The target is a YhcH/YjgK/YiaL family protein from Edwardsiella. The site runs across several of its beta strands and onto the neighboring loops and short helical segments, mixing hydrophobic side chains with exposed backbone groups and acidic residues.

Target sequence: MILGHLDDLTQRGDLPNPIRRALQRALEAGAAHLENGTHPIDGEQLYMNVMTLTPLGAEEKLGEIHRDYLDIQLVLQGEERIDFAMAGQARECQPYQQEGDYQLCAAMMQPQRLIMTPGMFAVFLPGEPHKPGCISRTSDPIRKVVVKLHRDCLKEEK

The starting design is a three-helix minibinder of 87 residues: SLREYINKEMDYIQKKAVEMLTILKRLGETEISRKIYKVQDEVIKLMNMIGRLGKVLENLKKIRKRFDKIKEEADKYVEEAEKKNGQ

Predicted structure:
């Protein structure tokens, strides 16, 4: 998991270049201004989901794990709680759903909490459990972008 | 195009779900709200499938039909609540 803000996107030395470029390309493609939906950036290797949602209490949501893609979750409006844990810490997992590249889990060992505000982004690698869309302080609507980068793109040179 | 059609459906459902939940939560409603939260989650799950499969359109059509029924139910509840509050 990598946590950051758009204001320091180009300055960070600890952000892998494929991830930095993926988020930059999403912004260049209009991530902040596009309608809700799925928007391709580079075939099936790189796309983004622009979404609006009302958050739900964390106790009423399941966590999720991806295998083929990593998430770059960017908040544009509102405040979002995202619970997460280390790889291997998911419990009570349902079968993997290949069509959507997700596996739901009912529990996480040693859960951690992120409070995401506009301009913040969080990167979840394949295998890292996370539970987005949770209420932080209010249930006010959230506008966010999830950039999906295929894991094979991490093999690119820095 | 097919992708534009799918995105328009998702945009409609997501915007309406937020609008409906804002009103219903203010009115203290819970049962219809749970149905709307399920639809919200289903649309988000389908977003990950769209870049891979044309079958996403078939699933989205089913979700839209169910959402329209929930919206009719919510509209009736709001109308009845407004009549009581307007008295």

All structures and binding effects described here are model predictions, so experiments could tell a different story. Every mutation is in the binder, and each mutant is built on and compared with the best design so far, which I call the template.

The first mutant combines Asp11 to Asn, Tyr37 to His, Met49 to Val and Ile50 to Leu. On helix 1, Asp11 hydrogen bonds to target Asn36 but lies near the like charge of target Glu35. On helix 2, Tyr37 covers target Thr54, Pro55 and Leu56, Met49 rests against target Glu99, and Ile50 grazes target Thr38. Predicted affinity rises, and this becomes the template. Asn11 keeps a hydrogen bond to target Asn36, His37 gives up target Pro55, Val49 stays on target Glu99, and Leu50 settles against target Thr38. Relief of charge repulsion is a plausible reason, though no single mutation can take the credit.

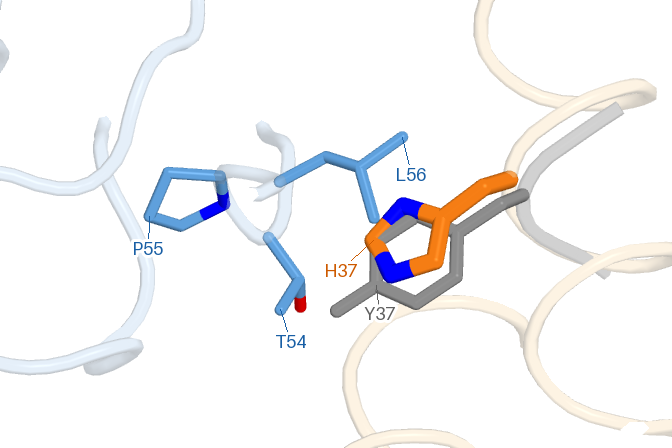
Tyr37 to His beside target Thr54, Pro55 and Leu56, with the old side chain gray, the new one orange and target residues blue. These views use one predicted model apiece and draw its polar contacts as dashes; the text follows the consensus of the predictions, so the two can differ.

Leu21 to Ser changes a helix 1 residue that leans on target Thr54. The mutant underperforms in silico, so leucine stays. Serine still touches the same threonine, and binder His37 gains a hydrogen bond to the backbone of target Pro55. The much shorter side chain probably covers too little of this loop.

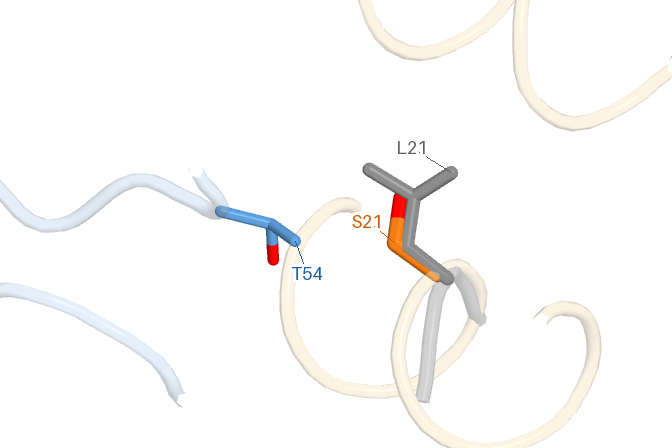
Leu21 to Ser next to target Thr54.

Thr30 to Val alters a helix 2 position with no lasting target contact. Predicted affinity is essentially unchanged, and the template is kept. Valine does not engage the target either, so trading a hydroxyl for a methyl here probably matters little to the interface.

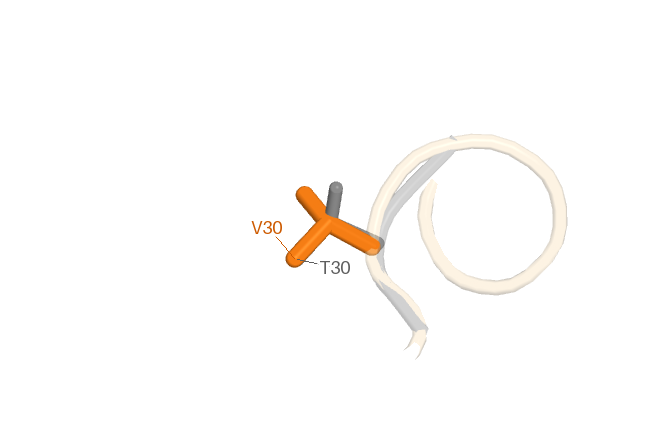
Thr30 to Val, with no target residue near enough to draw.

Val18 to Phe replaces a helix 1 side chain nestled among target Thr52, Leu53 and Pro141. Predicted affinity falls sharply, and the mutation is dropped. Of those partners, phenylalanine keeps only the proline. The spot seems to fit a compact hydrophobic group, with too little room for an aromatic ring.

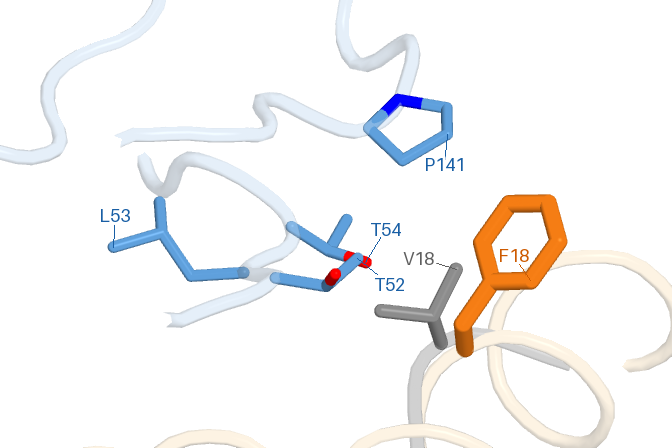
Val18 to Phe among target Thr52, Leu53, Thr54 and Pro141.

Arg66 to Lys is on helix 3, where the arginine has no regular partner on the target. The mutant performs about the same in silico and is not adopted. Lysine preserves the charge and likewise stays off the interface.

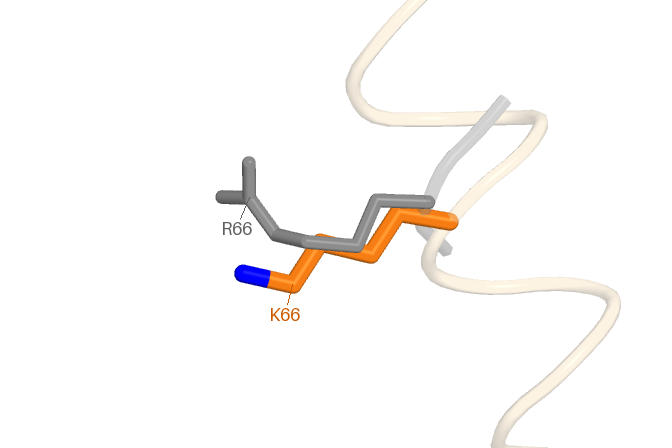
Arg66 to Lys, with the old binder overlaid on the new pose and no target residue close enough to show.

Leu53 to Lys lies in the binder loop after helix 2, where the template's leucine makes no consistent target contact. It is predicted to improve binding greatly and becomes the new template. Lys53 now lies against target Glu44. A flexible, positive side chain suits an acidic neighbor, but no salt bridge appears, and an effect on the loop's shape or solvation could also contribute.

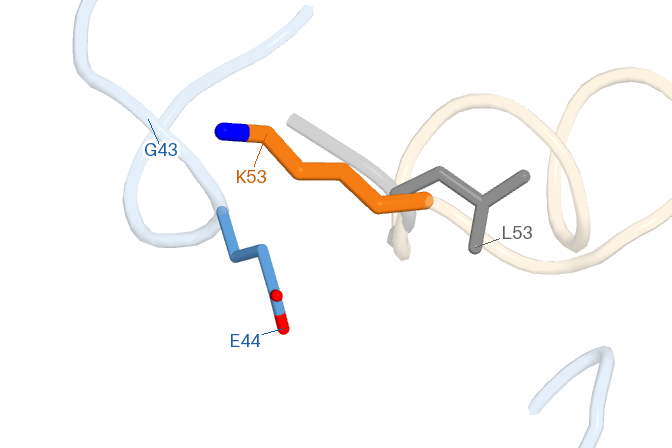
Leu53 to Lys near target Gly43 and Glu44.

The next mutant carries Arg3 to Trp, Val18 to Glu, Arg52 to His and Lys53 to Arg. Arg3, early in helix 1, touches target Pro40, Val18 sits among target Thr52, Leu53 and Pro141, and Lys53 meets target Glu44. Arg52, at the end of helix 2, forms a salt bridge with target Asp68 and also contacts target Tyr69, Gln98 and Asp101. The set is expected to hurt badly and is discarded. Trp3 adds target Thr38, but Glu18 loses target Leu53, His52 only brushes target Glu99, and Arg53 finds no stable partner. A charge in a hydrophobic spot and a weaker hold on the acidic residues are both likely costs.

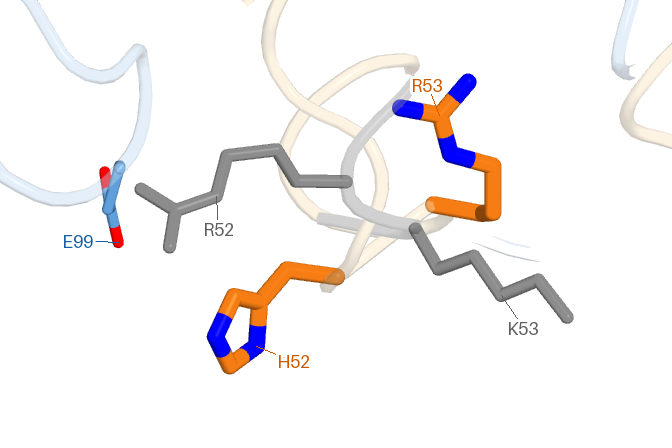
Arg52 to His and Lys53 to Arg near target Glu99, with the old binder overlaid on the new pose.

Leu21 to Gln, Met47 to Thr, Leu50 to Ile and Arg52 to Val come together. Met47, on helix 2, stretches over target Gly37, Asn49 and Met51, while Leu21, Leu50 and Arg52 meet target Thr54, Thr38 and Asp68, respectively. Predicted affinity falls, and the template stands. Gln21 keeps its partner and Ile50 shifts to target Glu44 and Tyr47. Thr47 hydrogen bonds to target Asn49 but no longer covers target Gly37 or Met51, and Val52 loses all the arginine's contacts. Shorter reach at binder positions 47 and 52 may be responsible.

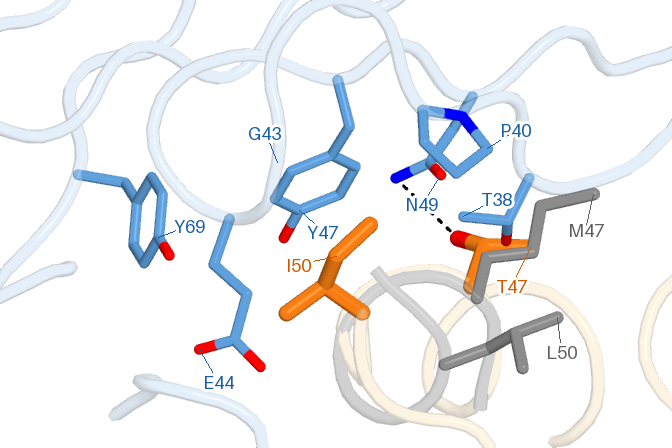
Met47 to Thr and Leu50 to Ile, with target residues including Thr38, Glu44, Tyr47 and Asn49.

Lys53 to His changes only the loop residue beside target Glu44. It is predicted to impair binding severely, so lysine stays. Histidine hardly reaches the glutamate, and being shorter and mostly neutral, it is probably a poor match for that acidic edge or for the loop's shape.

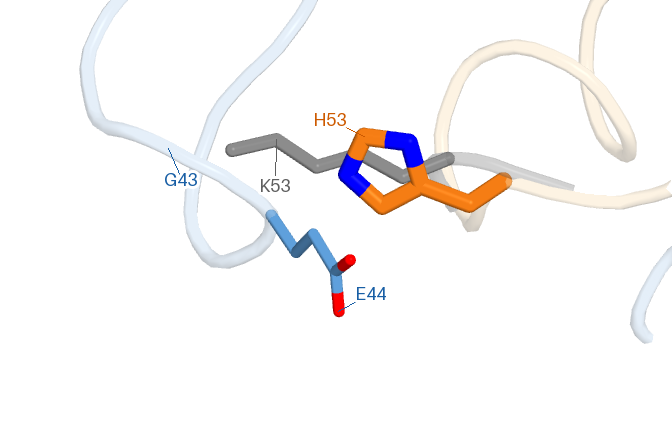
Lys53 to His near target Gly43 and Glu44.

Another mutant joins Arg3 to Thr, Gln14 to Asn, Val49 to Tyr and Leu50 to Asn. Gln14, on helix 1, hydrogen bonds to target Asn36 and touches target Met51, while Arg3, Val49 and Leu50 contact target Pro40, Glu99 and Thr38, respectively. It underperforms in silico and is set aside. Thr3 disengages, Asn14 trades target Met51 for Thr52, Tyr49 adds target Gly100, and Asn50 moves to target Tyr47. The unmutated binder Arg52 also loses its salt bridge, so part of the cost may be indirect.

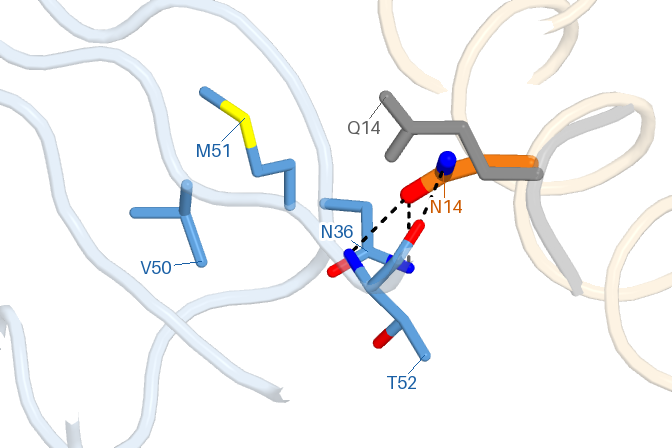
Gln14 to Asn with target Asn36, Val50, Met51 and Thr52.

Now take Lys15 to Ile, Thr22 to Ser, Lys45 to Leu and Lys53 to Pro. On helix 1, Lys15 skims target Asn36 and Thr22 skims target Pro141. Lys45, on helix 2, rests on target Tyr102 and Leu104, and Lys53 on target Glu44. Predicted affinity holds about level, leaving the template in place. Ile15 remains marginal, Ser22 has no lasting contact, and Leu45 keeps both partners. Pro53 loses the glutamate, so the contacts do not explain this tolerance. Proline may favor a useful loop shape, or the other mutations may compensate.

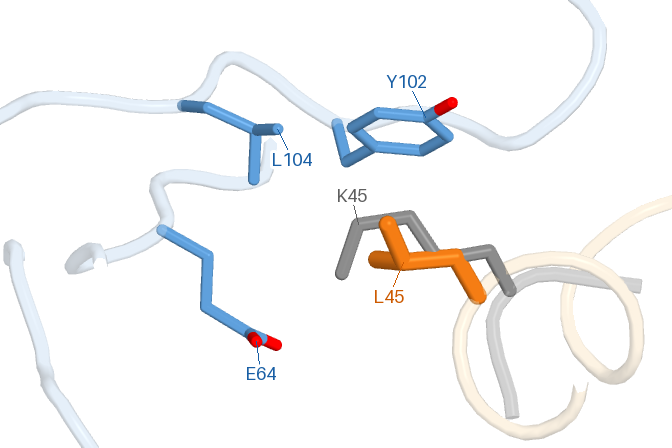
Lys45 to Leu with target Glu64, Tyr102 and Leu104.

Arg3 to Thr is then made alone, shortening the side chain that lies on target Pro40. It is expected to neither help nor hurt, and arginine is retained. Threonine loses the contact, which therefore looks dispensable. The earlier drop in the mutant containing Thr3 probably involved its companion mutations.

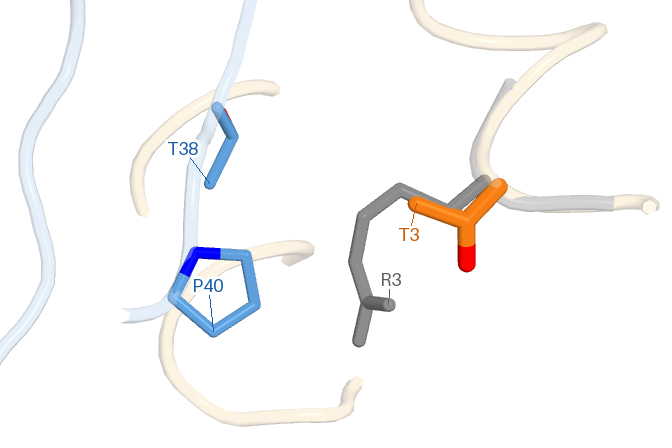
Arg3 to Thr near target Thr38 and Pro40.

Arg3 to Ala, Leu21 to Phe, Met47 to Tyr and Asn48 to Tyr follow. Arg3 touches target Pro40, Leu21 touches target Thr54, and Met47 spans the target's strands. Next to it, Asn48 hydrogen bonds to target Asn49 and, through its own backbone, to target Tyr47. Predicted affinity falls steeply, and none is kept. Ala3 disengages, Phe21 adds target Ser139, and Tyr47 on the binder stays over the strands with new hydrogen bonds. Tyr48 switches to target Glu64 and Tyr102, while binder Lys45 loses both its partners. The added rings may crowd a closely fitted interface.

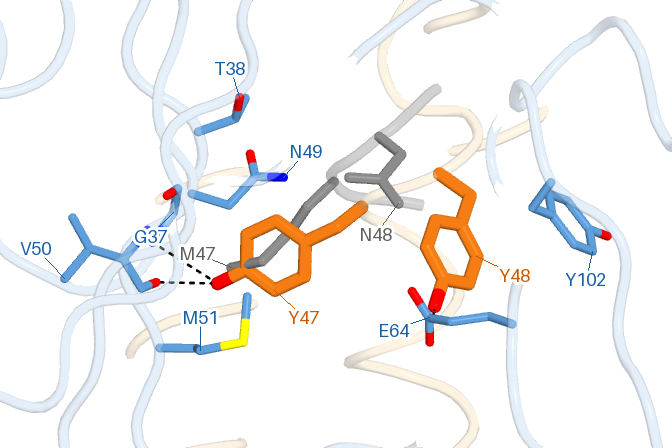
Met47 to Tyr and Asn48 to Tyr, with target residues including Gly37, Asn49, Met51, Glu64 and Tyr102.

Leu50 to Phe enlarges the helix 2 residue that sits against target Thr38. Predicted binding is about the same, so the template remains. The ring keeps that contact and adds target Pro40, Glu44 and Tyr47. There seems to be room here, but touching more residues brings no evident gain.

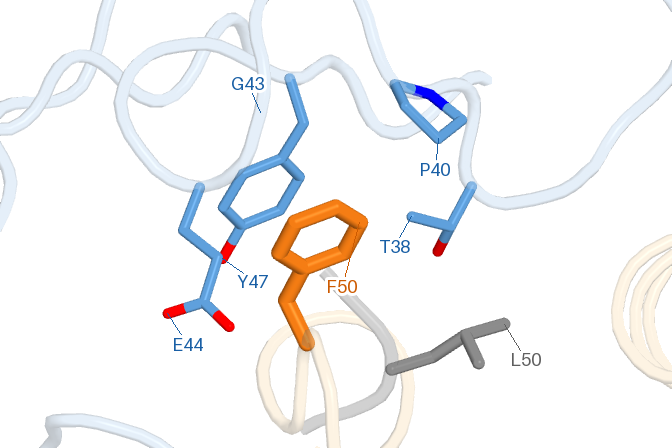
Leu50 to Phe with target Thr38, Pro40, Gly43, Glu44 and Tyr47.

The next set is Asn7 to Met, Lys25 to Ala, Ile44 to Leu and Met47 to Val. On helix 1, Asn7 hydrogen bonds to the backbone of target Thr38, and Lys25 to target Ser139. On helix 2, Ile44 and Met47 both press against target Met51. The mutant underperforms by a wide margin in silico and is dropped. Its placement on the target is too uncertain to read new contacts from. Removing hydrogen bonds near both ends of helix 1 while reshaping the central packing may be too much at once.

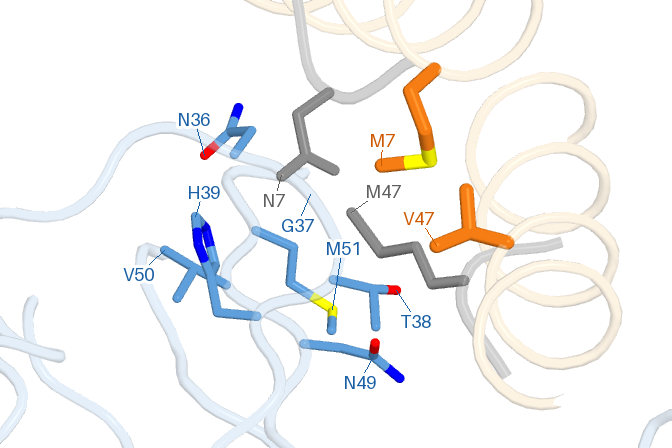
Met47 to Val and Asn7 to Met, with target residues including Gly37, Thr38, Asn49 and Met51.

Asn11 to His, Leu21 to Ala, Gln40 to Ser and Met47 to Asn are made together. Asn11 bonds to target Asn36, Leu21 touches target Thr54, and Met47 covers target Gly37, Asn49 and Met51. Gln40, on helix 2, lies on target Leu53 and hydrogen bonds to the backbone of target Thr54. The combination is predicted to impair binding strongly and is not kept. His11 and Ala21 retain their partners, but Ser40 loses the hydrogen bond and Asn47 uncovers target Gly37 and Met51. The shorter side chains probably leave the interface underfilled.

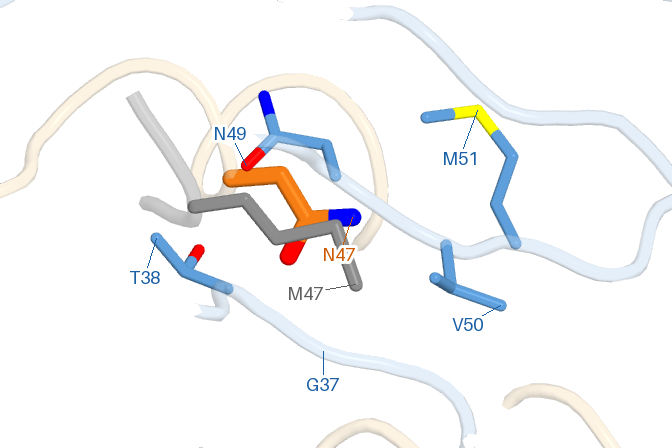
Met47 to Asn with target Gly37, Thr38, Asn49, Val50 and Met51.

Consider Lys8 to Arg, Gln14 to Leu, Lys45 to Leu and Leu50 to Tyr. Lys8, on helix 1, has no regular partner, Gln14 meets target Asn36 and Met51, Lys45 meets target Tyr102 and Leu104, and Leu50 meets target Thr38. Predicted affinity hardly moves, and the template is unchanged. Arg8 stays free, both new leucines keep the old neighbors, and Tyr50 spreads out to hydrogen bond with the backbone of target Gly43. Binder Arg52 moves its salt bridge from target Asp68 to Glu99. Nonpolar packing may be enough at binder positions 14 and 45.

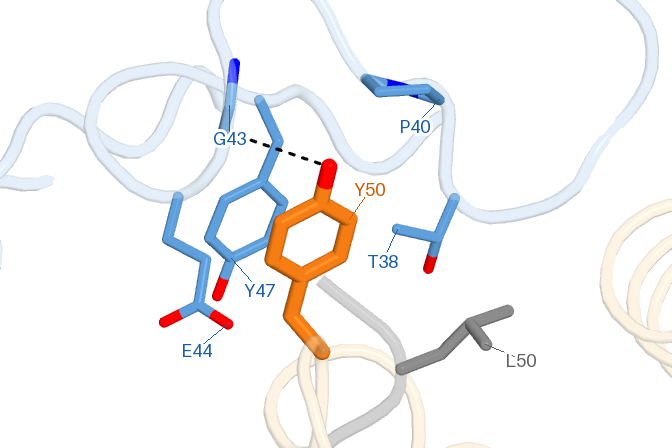
Leu50 to Tyr with target Thr38, Pro40, Gly43, Glu44 and Tyr47.

Another mutant has Asn11 to Met, Leu21 to Asp, Arg34 to Leu and Val49 to Ile. Asn11, Leu21 and Val49 contact target Asn36, Thr54 and Glu99, respectively, and Arg34 on helix 2 forms a salt bridge with target Glu60. It roughly ties the template in silico and is not adopted. Met11 lies along target Glu35 and Asn36, Leu34 touches target Leu56 and Glu60, and Ile49 keeps its partner. Asp21 hydrogen bonds to target Thr54, which serine did not do, and that may offset the loss of leucine.

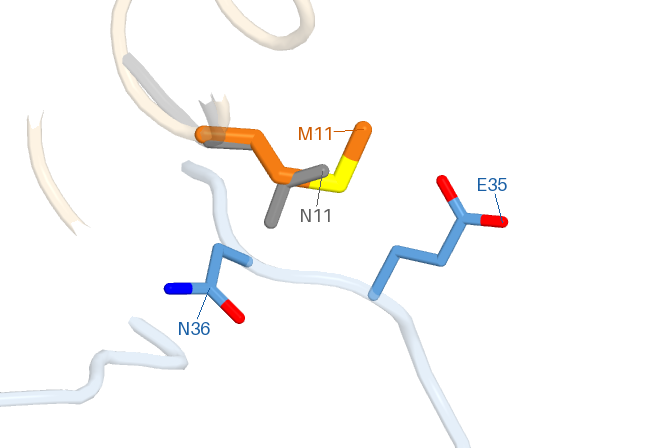
Asn11 to Met beside target Glu35 and Asn36.

The best design overall is the template from the sixth mutant, carrying Asp11 to Asn, Tyr37 to His, Met49 to Val, Ile50 to Leu and Leu53 to Lys. It far outperforms the starting design in silico, and its interface is predicted with confidence.

Final sequence: SLREYINKEMNYIQKKAVEMLTILKRLGETEISRKIHKVQDEVIKLMNVLGRKGKVLENLKKIRKRFDKIKEEADKYVEEAEKKNGQ

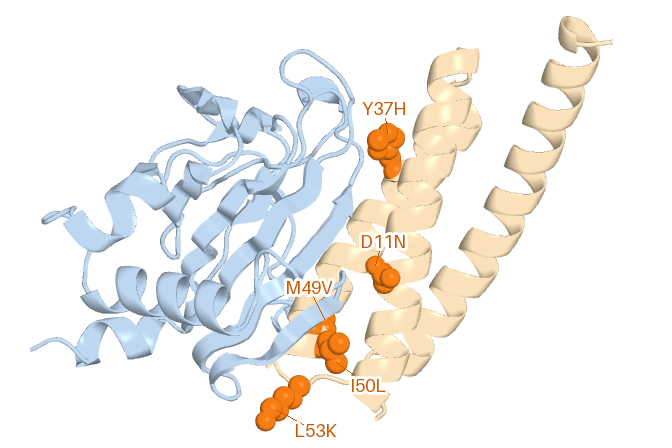
The final complex, with the target pale blue, the binder pale orange and side chains that differ from the start as orange spheres.

For this target, the predictions favor two helices with closely fitted side chains over the strands. The clearest evidence comes from single mutations in the binder: compact valine over phenylalanine at 18, leucine over serine at 21, and lysine over leucine or histidine at 53, beside target Glu44. Aspartate at 21 and proline at 53 are tolerated within combinations.

The combined mutants suggest, less firmly, keeping the binder's long, flexible Met47, the hydrogen bonding of its Asn7, Gln40 and Asn48, and its positive Arg52 near target Asp68 or Glu99. Every mutant replacing one of these fares worse, though always with other mutations present. A neutral residue at binder position 11 also appears to suit the neighboring target Glu35.

Binder positions 3, 30, 50 and 66 accept their single substitutions with little predicted effect. The changes to avoid, on these predictions, are bulk and probably charge at 18, and likely also short side chains at 40, 47 and 52 or aromatic rings at 47 and 48.